The target is an NADPH azoreductase from Bacillota, an enzyme of a class that reductively cleaves azo bonds. The site considered here is a mostly helical surface on which aromatic and aliphatic side chains lie among charged ones, and its designed partner is an 89-residue helical minibinder.

Target sequence: MSILFINGSPNKNGNTVRLTKKFLKDQEFKTLNLVDYKIYSYGQNFEDDQLDEVIEQMKKADTIVIGSPLYWHSMSGAIRNILDRFYGYVDESLLQGKDMYFVFQGYAPTKEQLAAGEYTMSRFAKLYGMNYKGMITE

Starting binder sequence: MSEDDEGFSEEERELISAAKIIIAEAAENEGQAAVYFVARDLRALGYSEVADRLEELAANKDNAALKELGENFADYLLEARRRRRERGQ

In the starting complex, the binder's first helix lies along the target's Glu112, Ala116 and Tyr119, while its second runs from the target's Asp84 and Tyr87 to Tyr119 and Arg123. All structures and all effects of mutation described here are computed predictions, not measurements. Each mutant is compared with the baseline, the best design up to that point, and all mutations are in the binder.

A18S/E25R/A33L alters Ala18, which rests on the target's Ala116 and Tyr119; Glu25, which meets its Ser74; and Ala33, which lies against its Leu83 and Asp84, with a backbone hydrogen bond to the latter. The mutant comes out far behind in the prediction. No reliable complex emerges, so crowding at position 33, charge reversal and added polarity all remain possible causes.

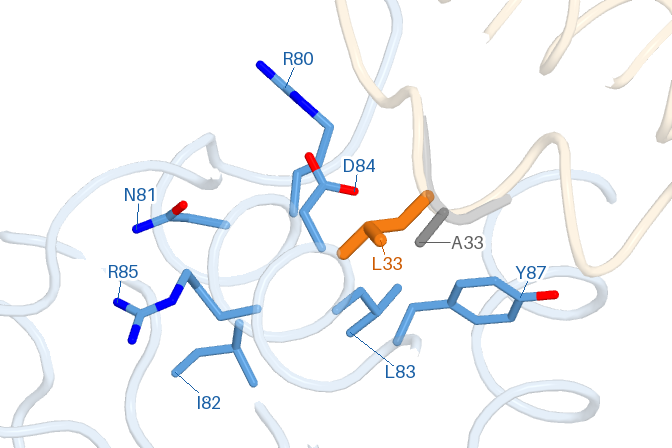
A33L is overlaid on the baseline pose near the target's Leu83, Asp84 and Tyr87, with the old side chain gray, the new one orange and target residues blue. In every panel, a dashed line is a polar contact in that particular model; some don't hold up in repeat predictions, and the text doesn't count them.

In L15V/F37D/V38F, the original Leu15 and Val38 both touch the target's Tyr119, and Phe37 sits among its Tyr87, Thr120, Arg123, Phe124 and Leu127. The predicted loss is large, and the binder's placement becomes uncertain. A carboxylate in the largely nonpolar pocket around position 37 is probably costly, though the other mutations may contribute.

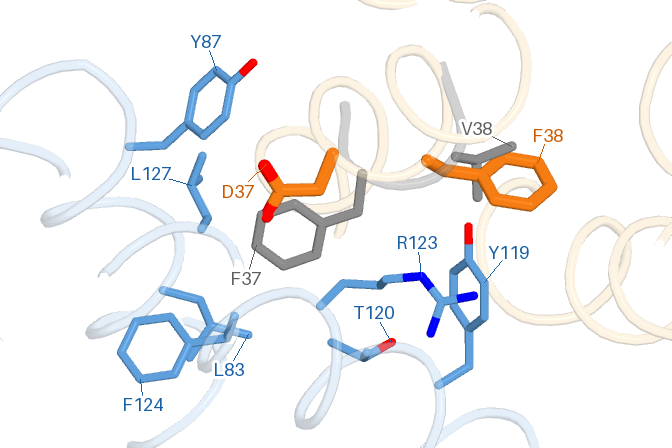
F37D and V38F are overlaid on the baseline pose near the target's Tyr87, Tyr119, Arg123 and Phe124.

S2D changes a serine in the binder's N-terminal loop that has no lasting contact with the target. The prediction is essentially unchanged. Aspartate finds no partner either, and the mutation is not kept.

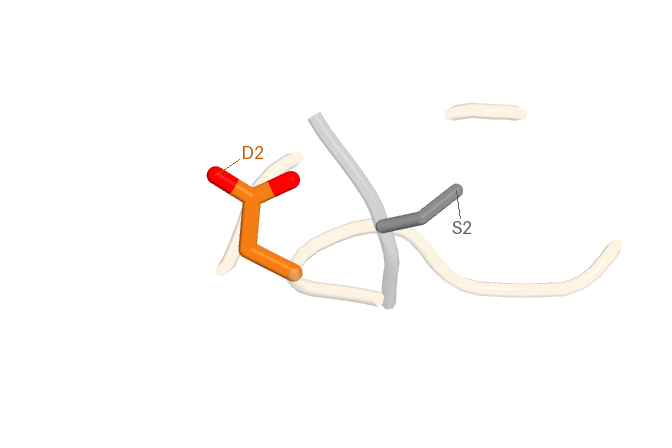
S2D is shown with no target residue close enough to draw.

G31Y/A33V/D41Q replaces Gly31, which grazes the target's Arg80 and Asp84, and Ala33, beside its Leu83 and Asp84. It also replaces Asp41, which lies against the target's Tyr119 and Arg123, hydrogen bonding to the first and forming a salt bridge with the second. The calculation strongly disfavors this mutant and gives it no dependable pose. Glutamine cannot supply the charge, and added bulk near the start of the second helix may obstruct its approach.

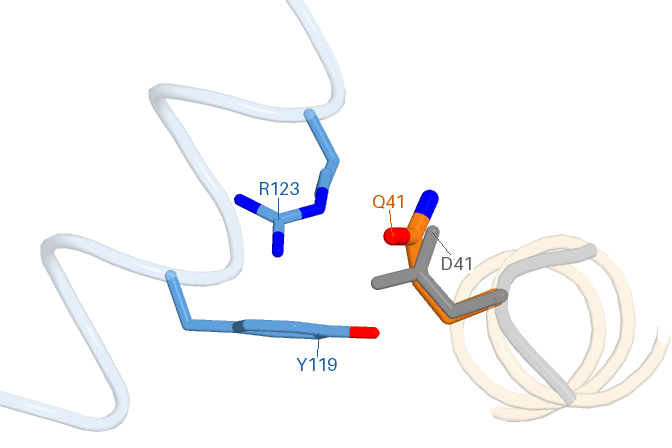
D41Q is superimposed on the baseline pose beside the target's Tyr119 and Arg123.

G31K/F37N/R40K changes the pocket residue Phe37 and two peripheral ones: Gly31, near the target's Arg80 and Asp84, and Arg40, which brushes its Tyr87, Glu92 and Leu127. The result is a much poorer predicted binder, with no well-defined docking. Loss of the aromatic ring is the likeliest explanation, although it is not tested alone.

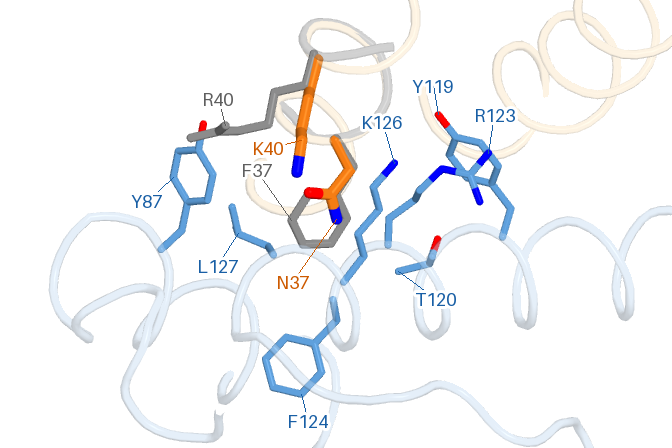
F37N and R40K are placed on the baseline pose among the target's Tyr87, Arg123, Phe124 and Leu127.

I21H exchanges a first-helix isoleucine that lies against the target's Glu112 and Ala116. By the model, the mutant is far less likely to bind. Histidine keeps those neighbors and adds the target's Gln113; elsewhere, binder Glu14 gains a salt bridge to target Arg123, while binder Glu30 loses one to target Arg80. A polar ring may suit the surface at Ala116 less well than an aliphatic group does, despite the added contacts.

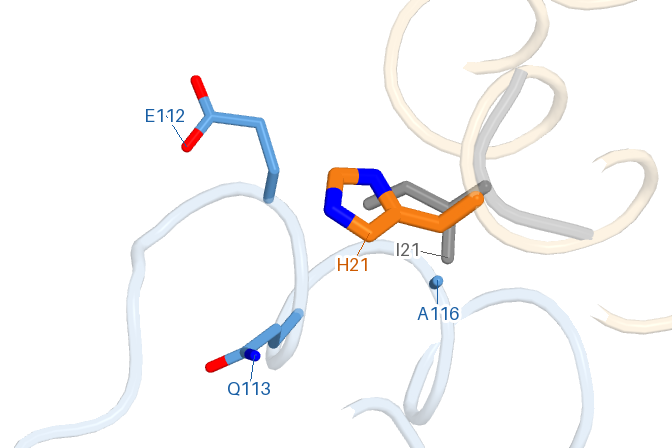
I21H is shown with the target's Glu112, Gln113 and Ala116.

A33Y puts a large ring where a methyl group meets the target's Leu83 and Asp84. This mutant comes out behind in the prediction. Tyr33 retains the backbone hydrogen bond to Asp84 and reaches the target's Tyr87, but leaves Leu83. The binder also loses the salt bridge from its Glu30 to Arg80, the backbone bond from its Gln32 to Asp84 and the contact of its Phe37 with Tyr87, suggesting that the ring displaces its neighbors.

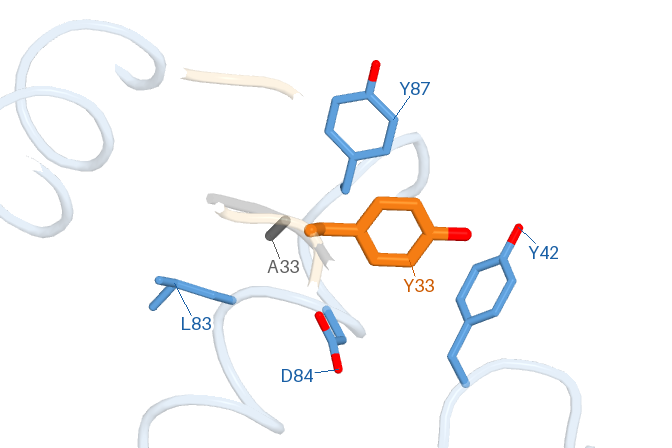
A33Y appears among the target's Tyr42, Leu83, Asp84 and Tyr87.

S17T/I21V/Q32L alters Ser17, which only skims the target's Glu112; Ile21, on its Glu112 and Ala116; and Gln32, which makes a backbone hydrogen bond with its Asp84. The calculation favors this mutant, and it becomes the baseline. Thr17 now settles against Glu112, while Val21 and Leu32 preserve the contacts of their predecessors. A closer fit of the first helix may explain the gain, but no single mutation can be credited.

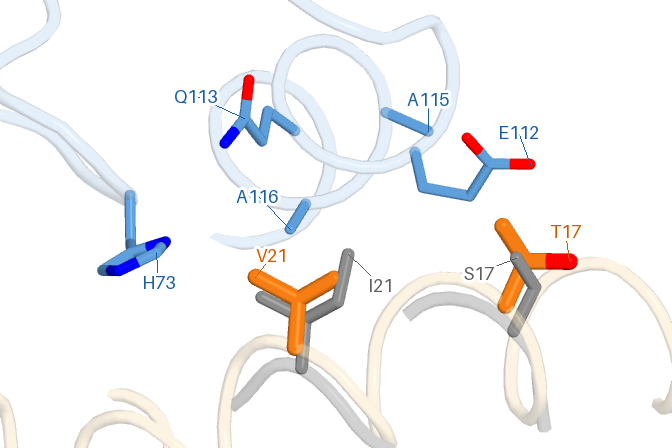
I21V and S17T are shown near the target's Glu112, Gln113, Ala115 and Ala116.

V38E introduces a charge where valine leans on the target's Tyr119. The predicted loss is large, and no trustworthy pose remains. Glutamate would probably have to shed water beside the aromatic ring without adequate compensation.

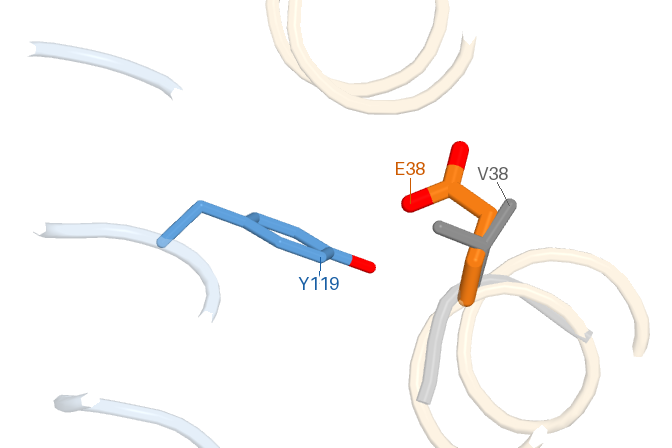
V38E is overlaid on the baseline pose next to the target's Tyr119.

A18Y enlarges another binder residue in contact with the target's Tyr119. The mutant falls far behind the baseline in the prediction. Tyr18 still touches Tyr119 and also reaches the target's Ala115, so the contacts alone do not explain the result. Possibly a small side chain lets the helices approach more closely.

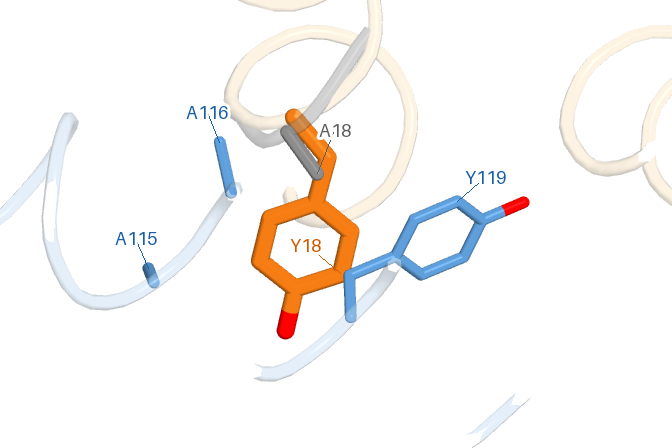
A18Y is shown against the target's Ala115, Ala116 and Tyr119.

L32Y replaces a leucine whose link to the target is a backbone hydrogen bond with Asp84. It yields a much poorer predicted binder. Tyr32 loses that bond and hardly reaches Asp84, although binder Asp41 gains packing against target Arg123. Since both glutamine and leucine allow the bond, the ring may be shifting the start of the helix.

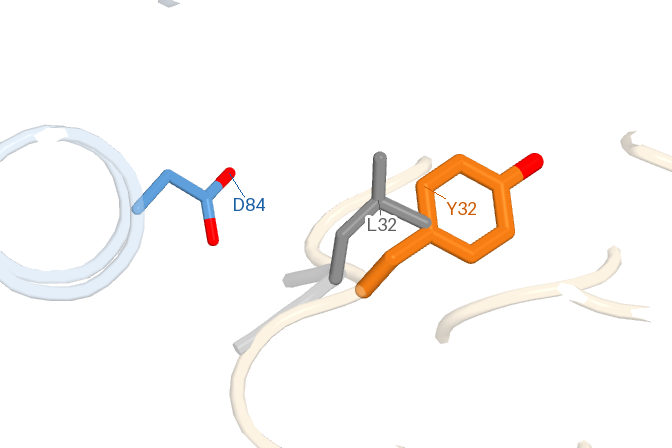
L32Y is shown with the target's Asp84.

A34E/Y36F/F37M changes Ala34, on the target's Thr120; Tyr36, on its Tyr87; and Phe37, which fills the pocket and in this baseline has a backbone hydrogen bond to its Tyr119. The mutant is disfavored by the calculation. Glu34 adds a hydrogen bond to Thr120 and Phe36 stays on Tyr87, but Met37 no longer reaches the target's Tyr87 or Leu127. Binder Leu32 also trades its bond to the target's Asp84 for contact with the target's Tyr42. Incomplete filling of the pocket plausibly contributes to the loss.

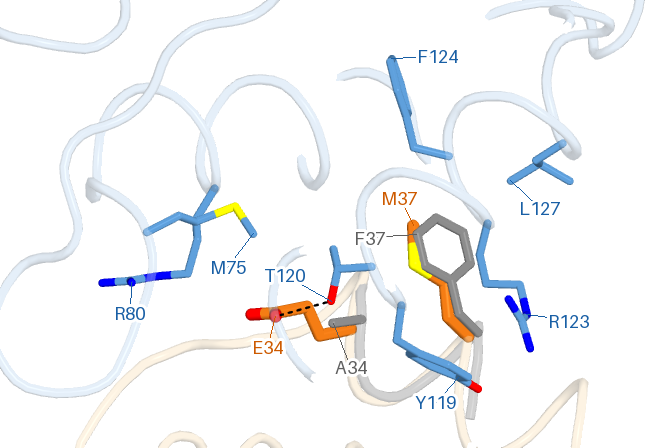
F37M and A34E appear with the target's Thr120, Arg123, Phe124 and Leu127.

I22V/E30D/V38H alters Ile22 and Val38, both on the target's Tyr119, and shortens Glu30, which pairs with its Arg80. Binding is far less likely by the model, which cannot place the binder with confidence. A polar residue at position 38 is a reasonable suspect, given V38E, but the two shortened side chains may also matter.

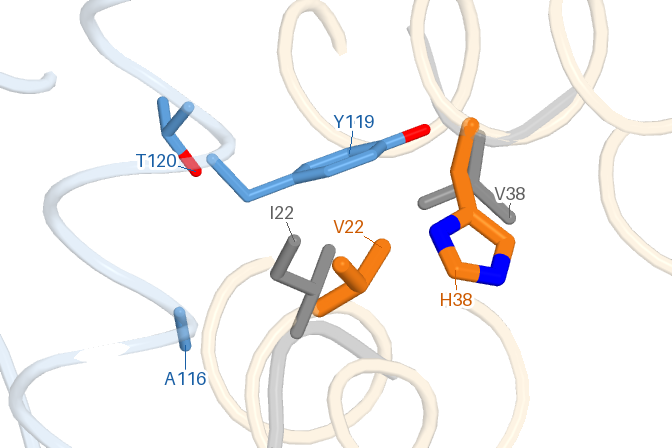
I22V and V38H are superimposed on the baseline pose near the target's Ala116, Tyr119 and Thr120.

E25L/E30I/D41I makes three acidic residues hydrophobic: Glu25 by the target's Ser74, Glu30 by its Arg80, and Asp41 by its Tyr119 and Arg123. A large predicted loss follows, with no settled binding geometry. These replacements can form neither salt bridges nor side-chain hydrogen bonds, which probably leaves polar target groups poorly matched.

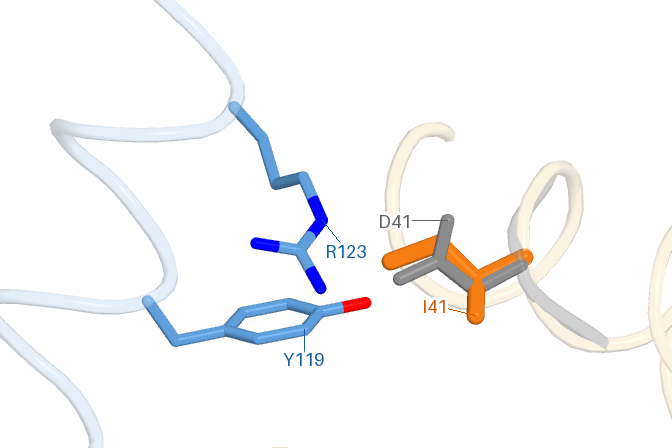
D41I is placed on the baseline pose beside the target's Tyr119 and Arg123.

I22Q/L32K/D41M affects Ile22, on the target's Tyr119; Leu32, bonded through the backbone to its Asp84; and Asp41, the partner of its Tyr119 and Arg123. The calculation heavily disfavors the combination and leaves the pose unresolved. The chemistry around Tyr119 is inverted, with a nonpolar neighbor made polar and a charged one made nonpolar, and either change could be harmful.

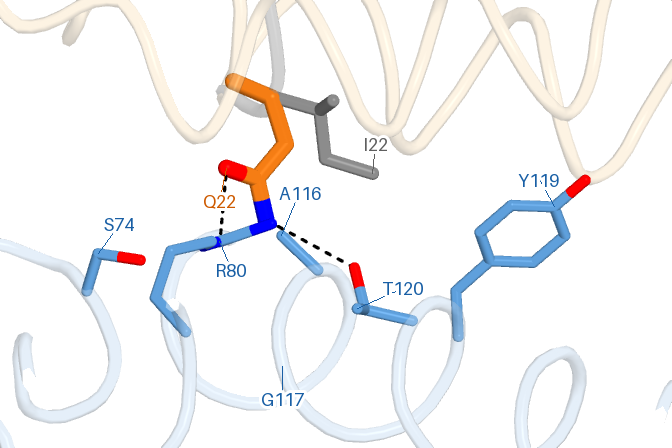
I22Q is shown near the target's Ser74, Ala116, Tyr119 and Thr120.

F37Y adds a hydroxyl to the ring lying among the target's Tyr87, Thr120, Arg123, Phe124 and Leu127. The mutant comes out ahead in the prediction and is carried forward as the baseline. Tyr37 keeps all these neighbors and the backbone hydrogen bond to the target's Tyr119. Its contacts do not account for the gain, though the pocket evidently accommodates a slightly longer aromatic group with a polar tip.

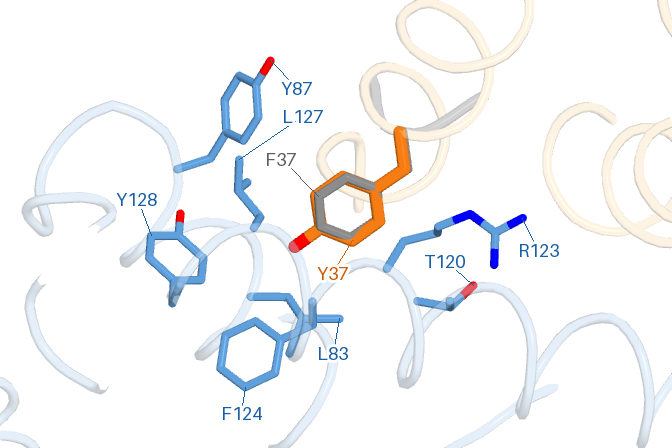
F37Y appears among the target's Leu83, Tyr87, Thr120, Arg123, Phe124, Leu127 and Tyr128.

D5L removes a charge from the binder's N-terminal loop, where aspartate has no persistent target partner. The mutant is about level with the baseline in the calculation and is not adopted. Leucine likewise stays out of the interface.

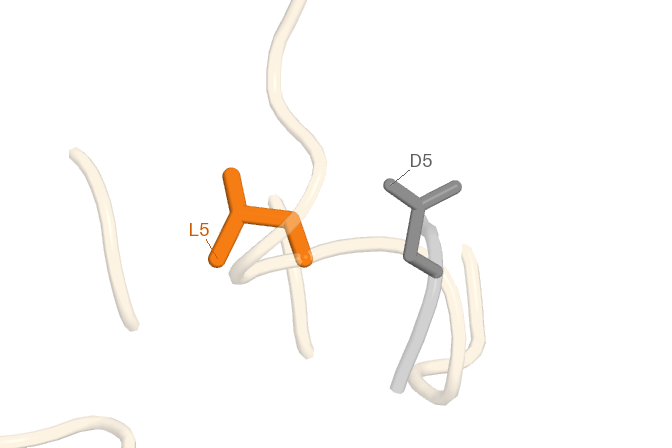
D5L is shown with the earlier binder laid onto the mutant's pose and no target residue within drawing range.

A18I/I22V/Y37G changes Ala18 and Ile22, both against the target's Tyr119, and removes the side chain of Tyr37 from its pocket. This is a far poorer predicted binder, for which no credible complex is found. Glycine would empty the pocket and could destabilize the helix, while extra bulk at position 18 may add to the cost.

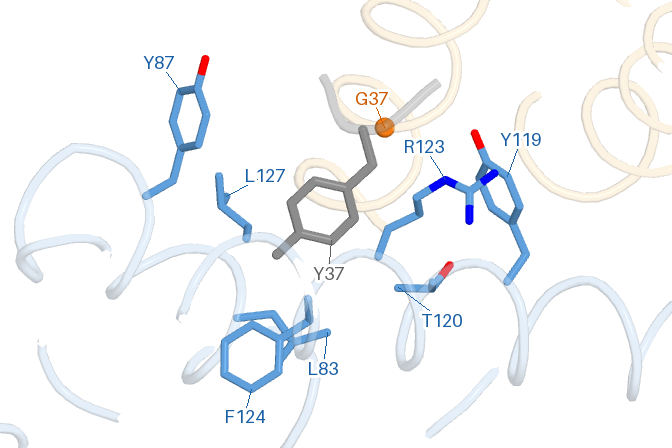
Y37G is shown with the target's Tyr87, Thr120, Arg123, Phe124 and Leu127.

Y36A/E56S/R82A trims Tyr36, which rests on the target's Tyr87, along with Glu56 and Arg82, which lie on the binder's third and fourth helices without stable target contacts. The prediction shows no clear difference, and the baseline stands. Ala36 still touches Tyr87, Ser56 and Ala82 remain unengaged, and binder Ala34 loses contact with target Thr120. The ring at position 36 thus seems dispensable.

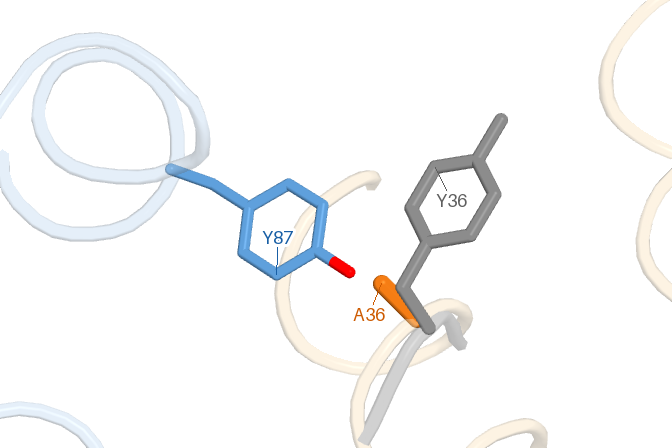
Y36A is shown beside the target's Tyr87.

The best design overall is S17T/I21V/Q32L/F37Y, a far better predicted binder than the starting design, with a confidently modelled interface.

Final binder sequence: MSEDDEGFSEEERELITAAKVIIAEAAENEGLAAVYYVARDLRALGYSEVADRLEELAANKDNAALKELGENFADYLLEARRRRRERGQ

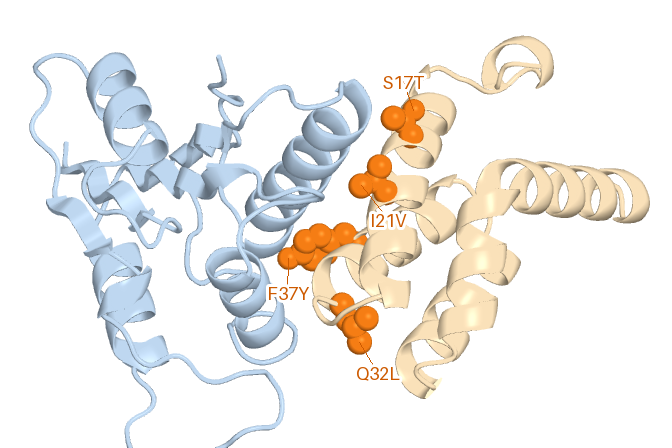
The whole final complex is shown with the target pale blue, the binder pale orange and the side chains of S17T/I21V/Q32L/F37Y as orange spheres.

Against this target, the predictions favor an aromatic residue at binder position 37, with tyrosine ahead of phenylalanine, to fill the pocket formed by the target's Tyr87, Thr120, Arg123, Phe124 and Leu127. They also favor a nonpolar setting for the target's Tyr119, provided by binder Leu15, Ile22, Val38 and a small Ala18. At its edge, binder Asp41 hydrogen bonds to Tyr119 and pairs with Arg123, although its replacement is tested only alongside other mutations. Compact side chains at binder positions 17 and 21, threonine and valine in the best design, suit the surface at the target's Glu112 and Ala116, and binder Glu25 offers a hydrogen bond to target Ser74. Binder residues 31 to 33, as glycine, leucine and alanine, approach closely enough for backbone hydrogen bonds with the target's Asp84.

The calculations disfavor bulky rings at binder positions 18, 32 and 33, histidine at 21 and a negative charge at 38, as well as every combination tried that removes the ring at 37 or the carboxylate at 41. They are largely indifferent to the changes tried at position 36, in the N-terminal loop and on the third and fourth helices.